Designing a minibinder for a CopG domain protein

The target is a ribbon-helix-helix CopG domain-containing protein from Virgibacillus.

Target sequence: MEIKIRDVDPTIVKRIDQNAKDKGLSRNAYLKQQLESFAIINGVKNDRVWFEEVLRQVREVLESNYYRLEQLEKQHERVLFLLSLITNVDMEDVHAFLGRQ

Starting binder: SKLKKIVIDELEEEKEQIKEQFYYIKFLIKLLEDIDDDPPPDDDDDDDDDDDDDDDIEELIKKKEKLLEQLQRLLRIYIYPLSEIKILIKILKN

In silico complex, binder last:
Amino acid sequence: MEIKIRDVDPTIVKRIDQNAKDKGLSRNAYLKQQLESFAIINGVKNDRVWFEEVLRQVREVLESNYYRLEQLEKQHERVLFLLSLITNVDMEDVHAFLGRQ
Amino acid sequence: SKLKKIVIDELEEEKEQIKEQFYYIKFLIKLLEDIDDDPPPDDDDDDDDDDDDDDDIEELIKKKEKLLEQLQRLLRIYIYPLSEIKILIKILKN
């Protein structure tokens, strides 16, 4: 059986594709897996098992976001270094300008 | 200059990455807030505070509230680098 979804925000699609890639799945395989999980969750909607599973998945996303923040901070420091070259200002003074310690 | 353009392009990319995460976190906050955690109608009037069944549901509600707090904190963390990046781009383009 085939399901067609229209007018999905490109940002959401990009996120779906990245999540599928992280799991080594095609978009279709990832979405199928999520639909099966979604159907189970909705079918037991006020059940403790459903509630616990949603919280577990949100916590995994939360932990993943802290890791991504750490990587973004490292990347941002490289960009600030390039900025210091443009402005001829030491990194210590760049951080002071930005209110960083 | 060529170096200036490289820095602007990197800041624009960082801005888009932060915006994507910011809106995803807002989506998760909404998802958790929409969970119906109202207790079912009480057909059993034996409300005992040391009942283990009450602990299971109450603990899940506490976990949800803790996750909401952590998501709100994460959202605030993303605001600061986004503000900084916007300012730096504006300065470099002028």

Every structure and outcome here reflects how a prediction model sees the interface, and none is a laboratory measurement.

What happens when the starting binder takes E14L, L60K, L71N and I91K? E14 hydrogen-bonds to target H76, L60 rests against target R48, F51, E52 and L55, and L71 and I91 only graze the target. Predicted affinity falls steeply, and no reliable complex emerges. A lysine charge beside greasy F51 and L55 is a plausible cause, though any of the mutations could contribute.

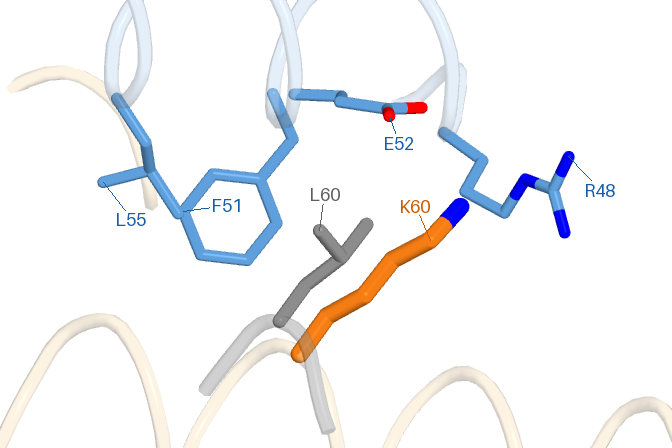
L60K overlaid on the earlier pose near R48, F51, E52 and L55, with the old side chain gray, the new one orange and target residues blue. Here and below, any dashes link polar atoms that lie close in one sampled model; the discussion ignores those that don't recur across predictions.

How about E10R with Y80S? E10 hydrogen-bonds to target Q75 and leans on V79, while Y80 has no lasting contact. This design ranks better and becomes the running best. R10 keeps V79 but drops the hydrogen bond, and S80 stays off the interface, so the contacts don't explain the gain.

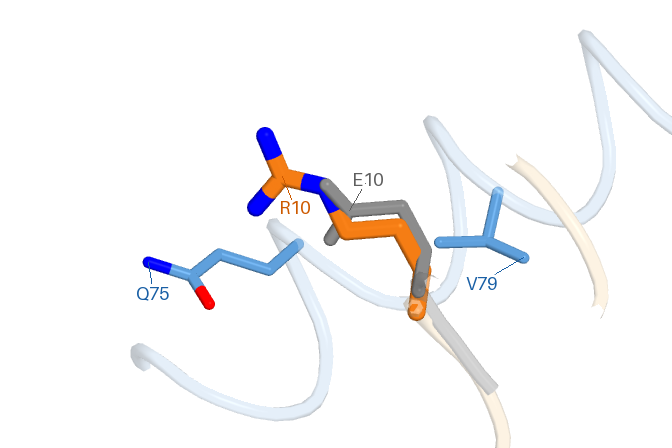
E10R beside target Q75 and V79.

What do L60F and L88I do on that background? L60 occupies the target patch around F51 and L55, and L88 meets target L98. The calculation strongly disfavors the pair and cannot place the binder with confidence. Both replacements are hydrophobic, so shape may be the issue: phenylalanine is bulkier than leucine, and isoleucine branches closer to the backbone.

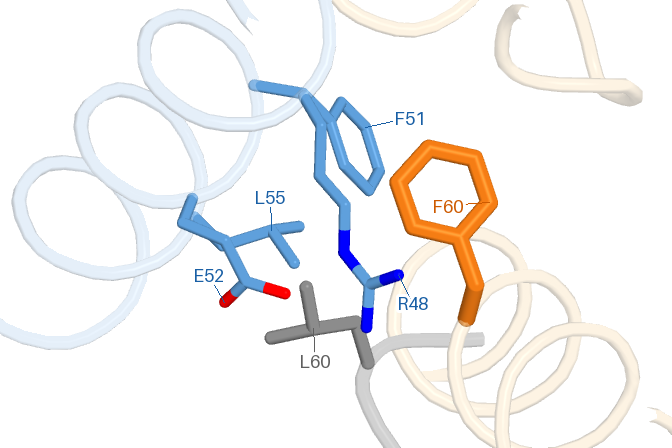
L60F with target R48, F51, E52 and L55.

How does the binder respond to I25L, L60A, E84D and I85L? I25 brushes target N65, L60 covers F51 and L55, and I85 touches H76. E84 reaches target H76 by a hydrogen bond, R100 by a salt bridge and L98 by packing. The design ranks far worse, with no dependable pose. Alanine probably leaves a gap, and aspartate may be too short to serve E84's partners despite its matching charge.

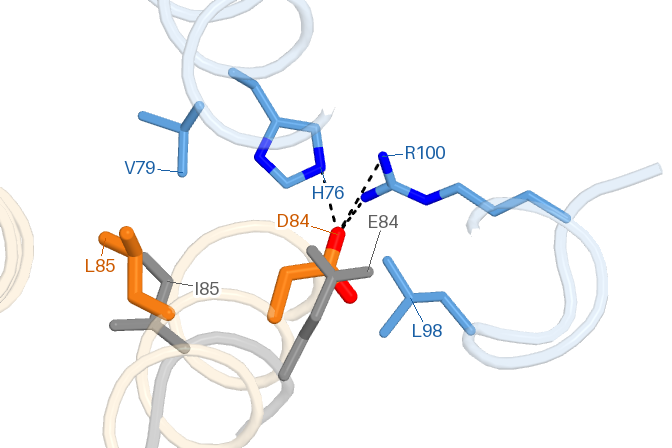
E84D and I85L near target H76, V79, L98 and R100.

Where do V7F and L92D lead? V7 nestles against target L82 and I86, and L92 against L83. Predicted affinity drops sharply, and the binder's placement becomes uncertain. This stretch of target is oily, so aspartate is likely costly to bury, while the ring at 7 may crowd its neighbors.

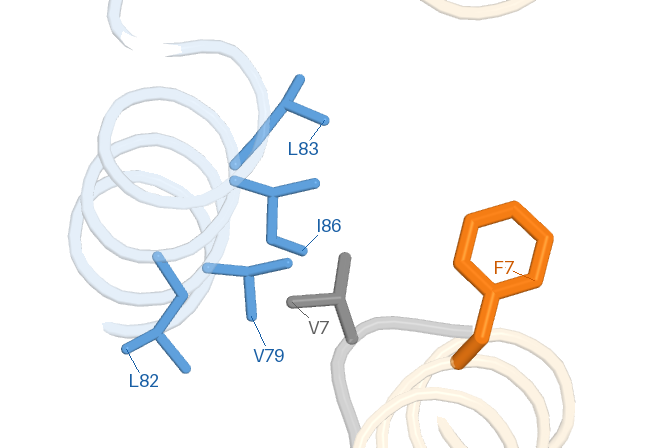
V7F overlaid on the earlier pose beside target V79, L82, L83 and I86.

What comes of K4L, V7L, Q21Y and E84L? K4 skims target I86, V7 contacts L82 and I86, Q21 hydrogen-bonds to N65 and touches R68, and E84 pairs with H76 and R100. The combination is heavily disfavored by the calculation, which finds no convincing complex. Leucine can make neither of E84's polar interactions, which may be part of the cost.

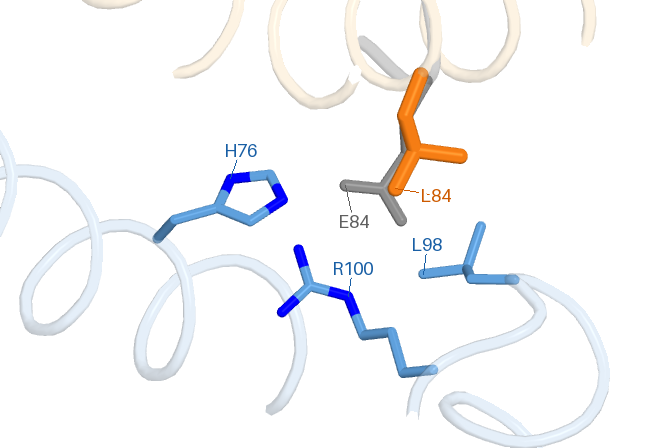
E84L overlaid on the earlier pose near target H76, L98 and R100.

How do K4M and L74S fare? K4 hardly reaches target I86, whereas L74 lies against L62, N65 and Y66. The design ranks much worse and has no trustworthy pose. L74S is the likelier cause, since a small polar serine would leave the target's leucine and tyrosine poorly covered.

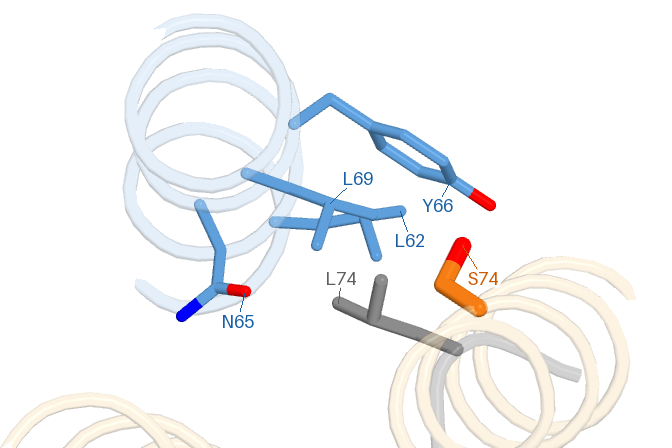
L74S overlaid on the earlier pose with target L62, N65, Y66 and L69.

What if the binder carries V7A, L11A, E14I and I35A? V7 touches target L82 and I86, L11 touches V79, E14 meets L72 and hydrogen-bonds to H76, and I35, in the binder's loop, rests on W50 and F51. Predicted affinity plunges, leaving the docking unresolved. The alanines remove nonpolar surface and isoleucine gives up the hydrogen bond, so the damage may be spread widely.

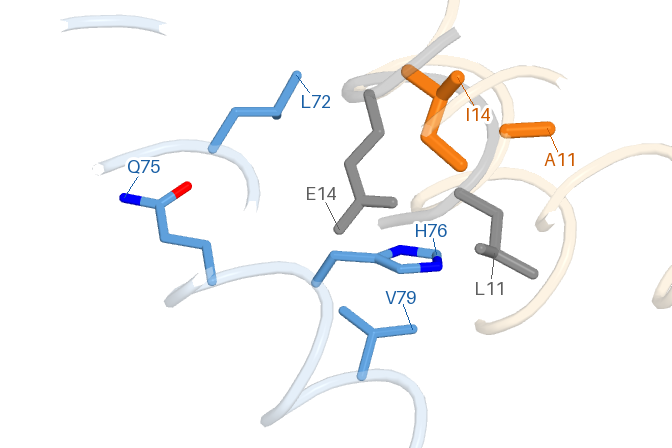
E14I and L11A overlaid on the earlier pose near target L72, Q75, H76 and V79.

What is the effect of I6F and I91M? I6 only grazes target L82, and I91 sits against F97. The ranking is essentially unchanged, and the running best stays. F6 now presses on L82, and M91 holds the F97 contact. These edge positions seem to have room for other hydrophobic shapes, without a clear reward.

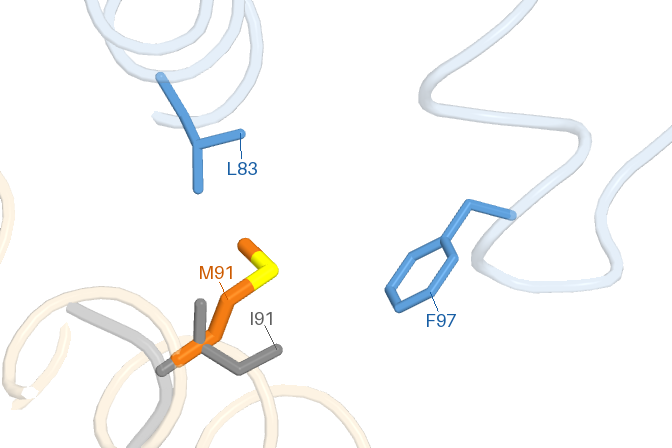
I91M near target L83 and F97, with the old binder overlaid on the new pose.

How do L11N, L31M, D56F and E84G play out? L11 contacts target V79, L31 brushes V54, and D56 and E84 form salt bridges with R48 and R100, respectively. The calculation disfavors this design by a wide margin and settles on no firm pose. Both salt bridges become impossible, asparagine suits a valine partner poorly, and glycine may loosen the binder's second helix.

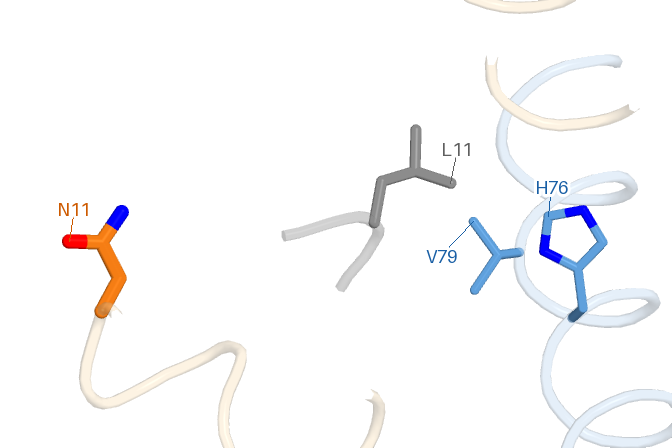
L11N overlaid on the earlier pose beside target H76 and V79.

What follows from E14Y, K63V, K64A and L67F? E14 hydrogen-bonds to target H76, K63 skims L55, K64 lies along F51 and L55, and L67 fits among L55, V58 and R59. Predicted affinity falls a long way, with no credible complex. The new rings may be too large, and alanine lacks the long carbon chain that lets lysine cover greasy residues.

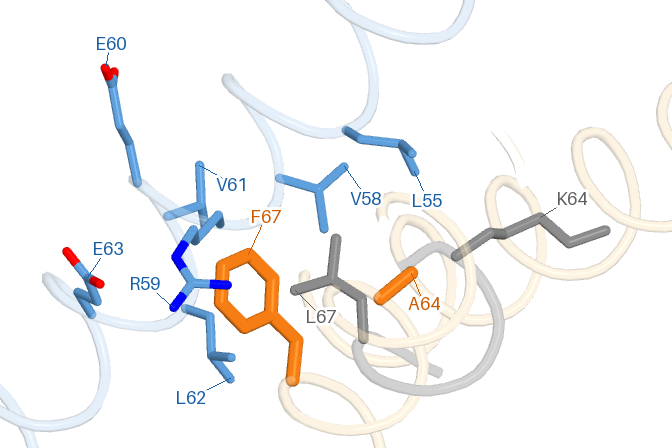
L67F and K64A overlaid on the earlier pose along target L55, V58, R59 and L62.

What about R10E, Q17M, P81Q and I89L? R10 leans on target V79, Q17 grazes L72, and neither P81 nor I89 has a stable target contact. The design ranks far better and takes over as the running best, keeping Y80S.

The restored E10 still touches V79, M17 still only grazes L72, and L89 stays clear of the target. Q81 lightly meets target L69, L72 and E73, while binder I85 leaves H76 and Y78 keeps only its hydrogen bond to N65. These shifts hardly explain so large a gain. Proline disrupts helical hydrogen bonding, so removing it may steady the second helix, but P81Q is never tested alone.

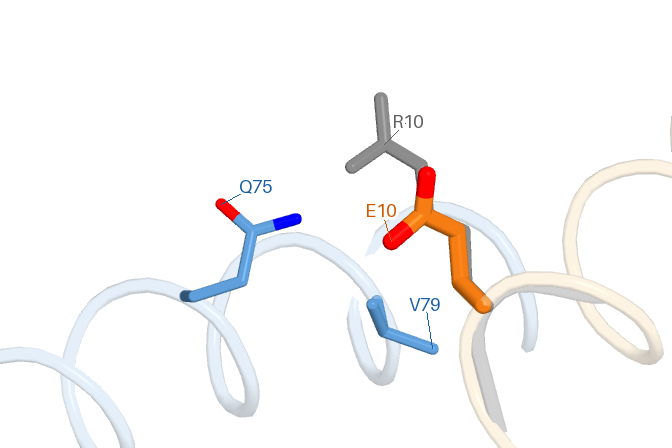
R10E beside target Q75 and V79.

What do Q21L and P39A bring to this running best? Q21 now only brushes target N65 and R68, and P39, in the loop, makes no regular contact. Predicted affinity holds about level, so neither mutation is kept. L21 settles against R68 and A39 stays off the target. Packing against a flexible, charged arginine apparently adds little here.

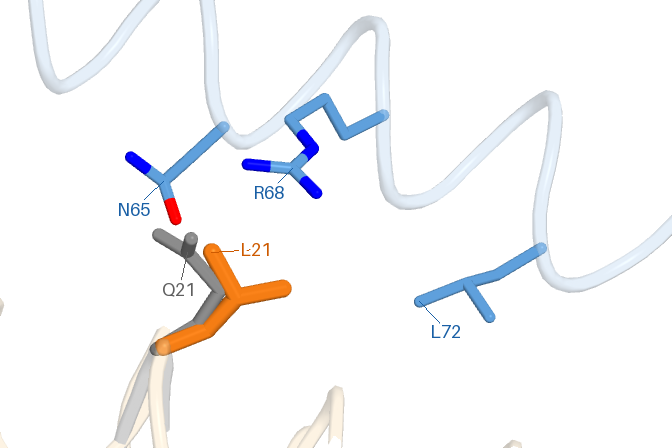
Q21L near target N65, R68 and L72, with the old binder overlaid on the new pose.

How does the interface take D37S, I57L, L60V and E84K? D37 touches target F51, I57 touches R48, L60 spans R48, F51, E52 and L55, and E84 engages H76, L98 and R100. The design ranks far worse. S37 and L57 lose contact, the shorter V60 reaches only F51 and E52, and K84 merely rests on H76. Binder V7 also leaves I86, and E10 leaves V79. Thinner packing and a positive charge in place of R100's partner probably both hurt.

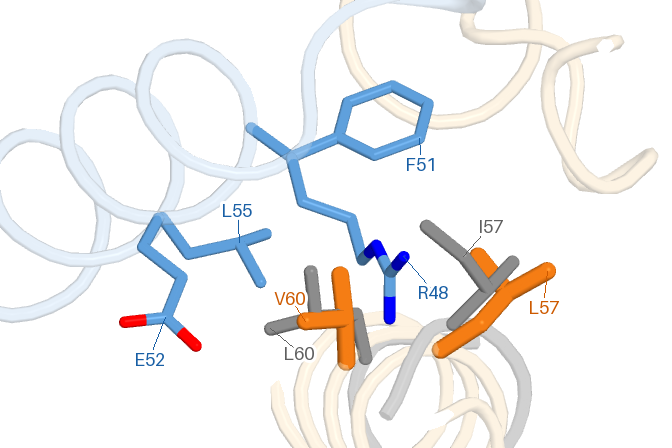
L60V and I57L with target R48, F51, E52 and L55.

What changes with Q21S and L71I? Q21 skims target N65 and R68, and L71 contacts V58. The calculation disfavors the pair. S21 remains marginal, while I71 trades V58 for L62. Binder Q70 gains a backbone hydrogen bond with Y66, but I35 loses W50 and Y78 loses its bond to N65. The different branching at 71 may nudge the binder out of position.

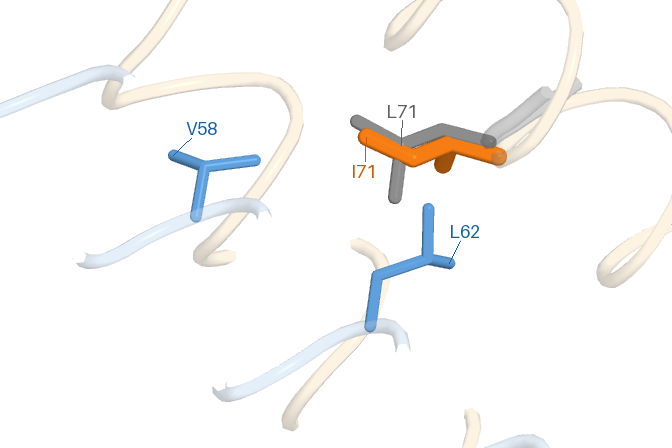
L71I with target V58 and L62.

Where do L3W, E10V, Q21T and K64L leave the binder? L3 meets target L82 and I86, E10 meets V79, Q21 brushes N65 and R68, and K64 covers F51 and L55. Predicted affinity falls. W3 and L64 keep the old partners, V10 adds Q75, and T21 hydrogen-bonds to R68. Binder P40 reaches F51 and D55 makes a backbone hydrogen bond with R48, but D55 also approaches the like-charged E52, and V7 loses I86. That repulsion and lost packing may outweigh the additions.

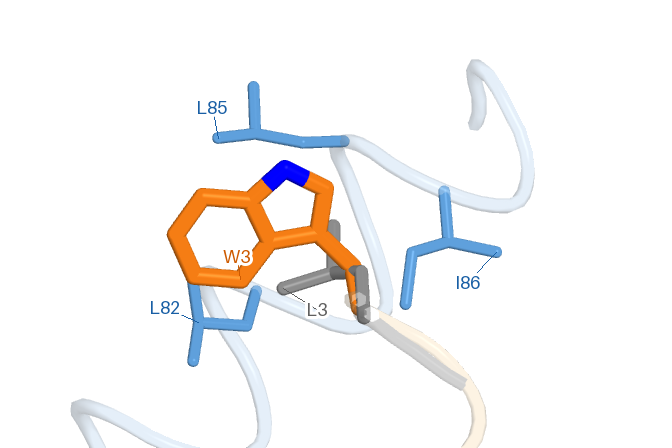
L3W beside target L82, L85 and I86.

What results from V7F, L11F, L67M and R73I? V7 contacts target L82 and I86, L11 contacts V79, L67 lies among L55, V58 and R59, and R73 grazes Y66. This design ranks much worse. F7 keeps only L82, F11 keeps V79, M67 adds L62, and I73 remains peripheral. Binder Q81 and I85 pick up H76, but L3 loses L82 and I86, and E10 loses V79. The rings plausibly pry the start of the first helix away from the target.

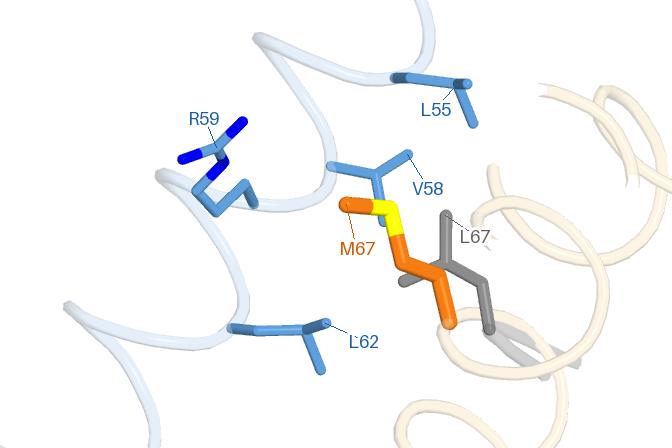
L67M with target L55, V58, R59 and L62.

How do I25L, Y78Q, L88P and L92S perform? I25 skims target V61 and N65, Y78 hydrogen-bonds to N65, and L88 and L92 meet L98 and L83, respectively. They are strongly disfavored by the calculation, and the pose is left in doubt. Proline likely distorts the second helix, serine removes hydrophobic cover, and glutamine may lack tyrosine's reach.

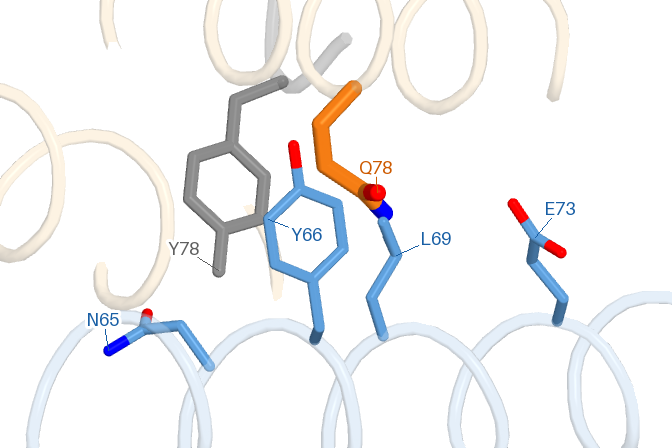
Y78Q overlaid on the earlier pose near target N65, Y66, L69 and E73.

What happens with E14A, L28P, L88F and L92Y? E14 touches target L72 and hydrogen-bonds to H76, while the leucines at 28, 88 and 92 meet V61, L98 and L83, respectively. Predicted affinity drops steeply, and no reliable arrangement appears. Alanine forfeits the hydrogen bond, proline may kink the first helix, and the aromatics may not fit where leucine does.

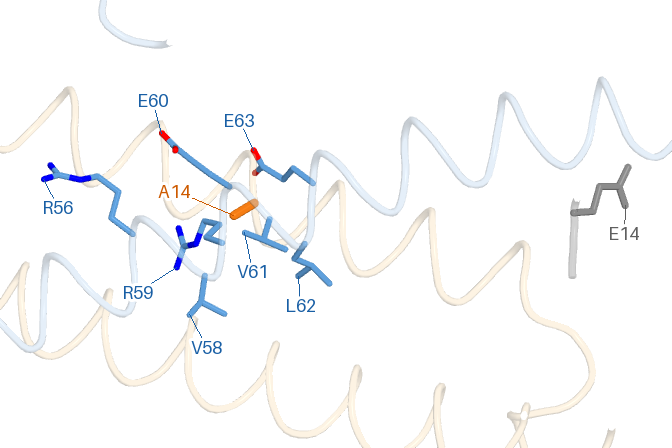
E14A overlaid on the earlier pose, with target R56, V58, R59, V61 and L62 among the residues drawn.

The overall best design carries Q17M, Y80S, P81Q and I89L, with position 10 back at glutamate. It ranks far better than the start and has a confidently predicted interface.

Final binder: SKLKKIVIDELEEEKEMIKEQFYYIKFLIKLLEDIDDDPPPDDDDDDDDDDDDDDDIEELIKKKEKLLEQLQRLLRIYISQLSEIKILLKILKN

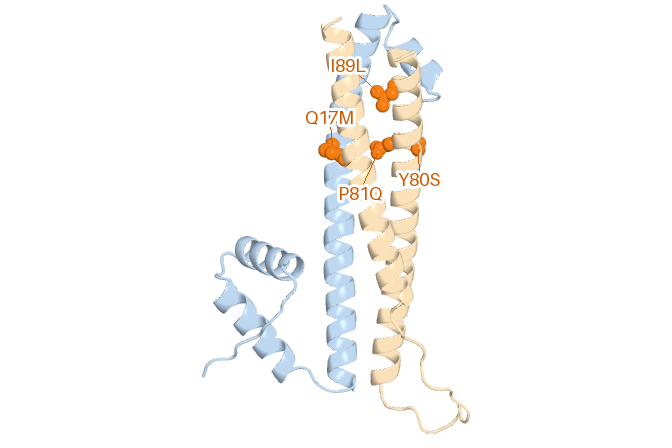
The whole final complex, with the target pale blue, the binder pale orange and side chains that differ from the start as orange spheres.

For this target, the predictions favor two continuous helices with closely fitting aliphatic side chains, though mutations always come in groups and single-position lessons remain inferences. On the first helix, binder L3, V7 and L11 cover target V79, L82 and I86, while Y24, L28 and L32 cover V58 and V61. Loop residue I35 meets W50 and F51. On the second helix, L60, K64, L67, L71 and L74 follow the target from F51 to Y66, and L88, I91 and L92 meet L98, F97 and L83.

The favored polar partners are binder E14 for target H76, D56 for R48, Y78 for N65, and E84 for H76 and R100. Every design replacing V7, L11, E14, L60, E84, L88 or L92 ranks far worse, while positions 6, 10, 21 and 91 allow some variety. The predictions argue against charges on greasy patches, shrinking or enlarging the main packing residues, and prolines within helices. The gains come with changes at or beyond the interface's edge, and extra contacts alone do not ensure higher predicted affinity.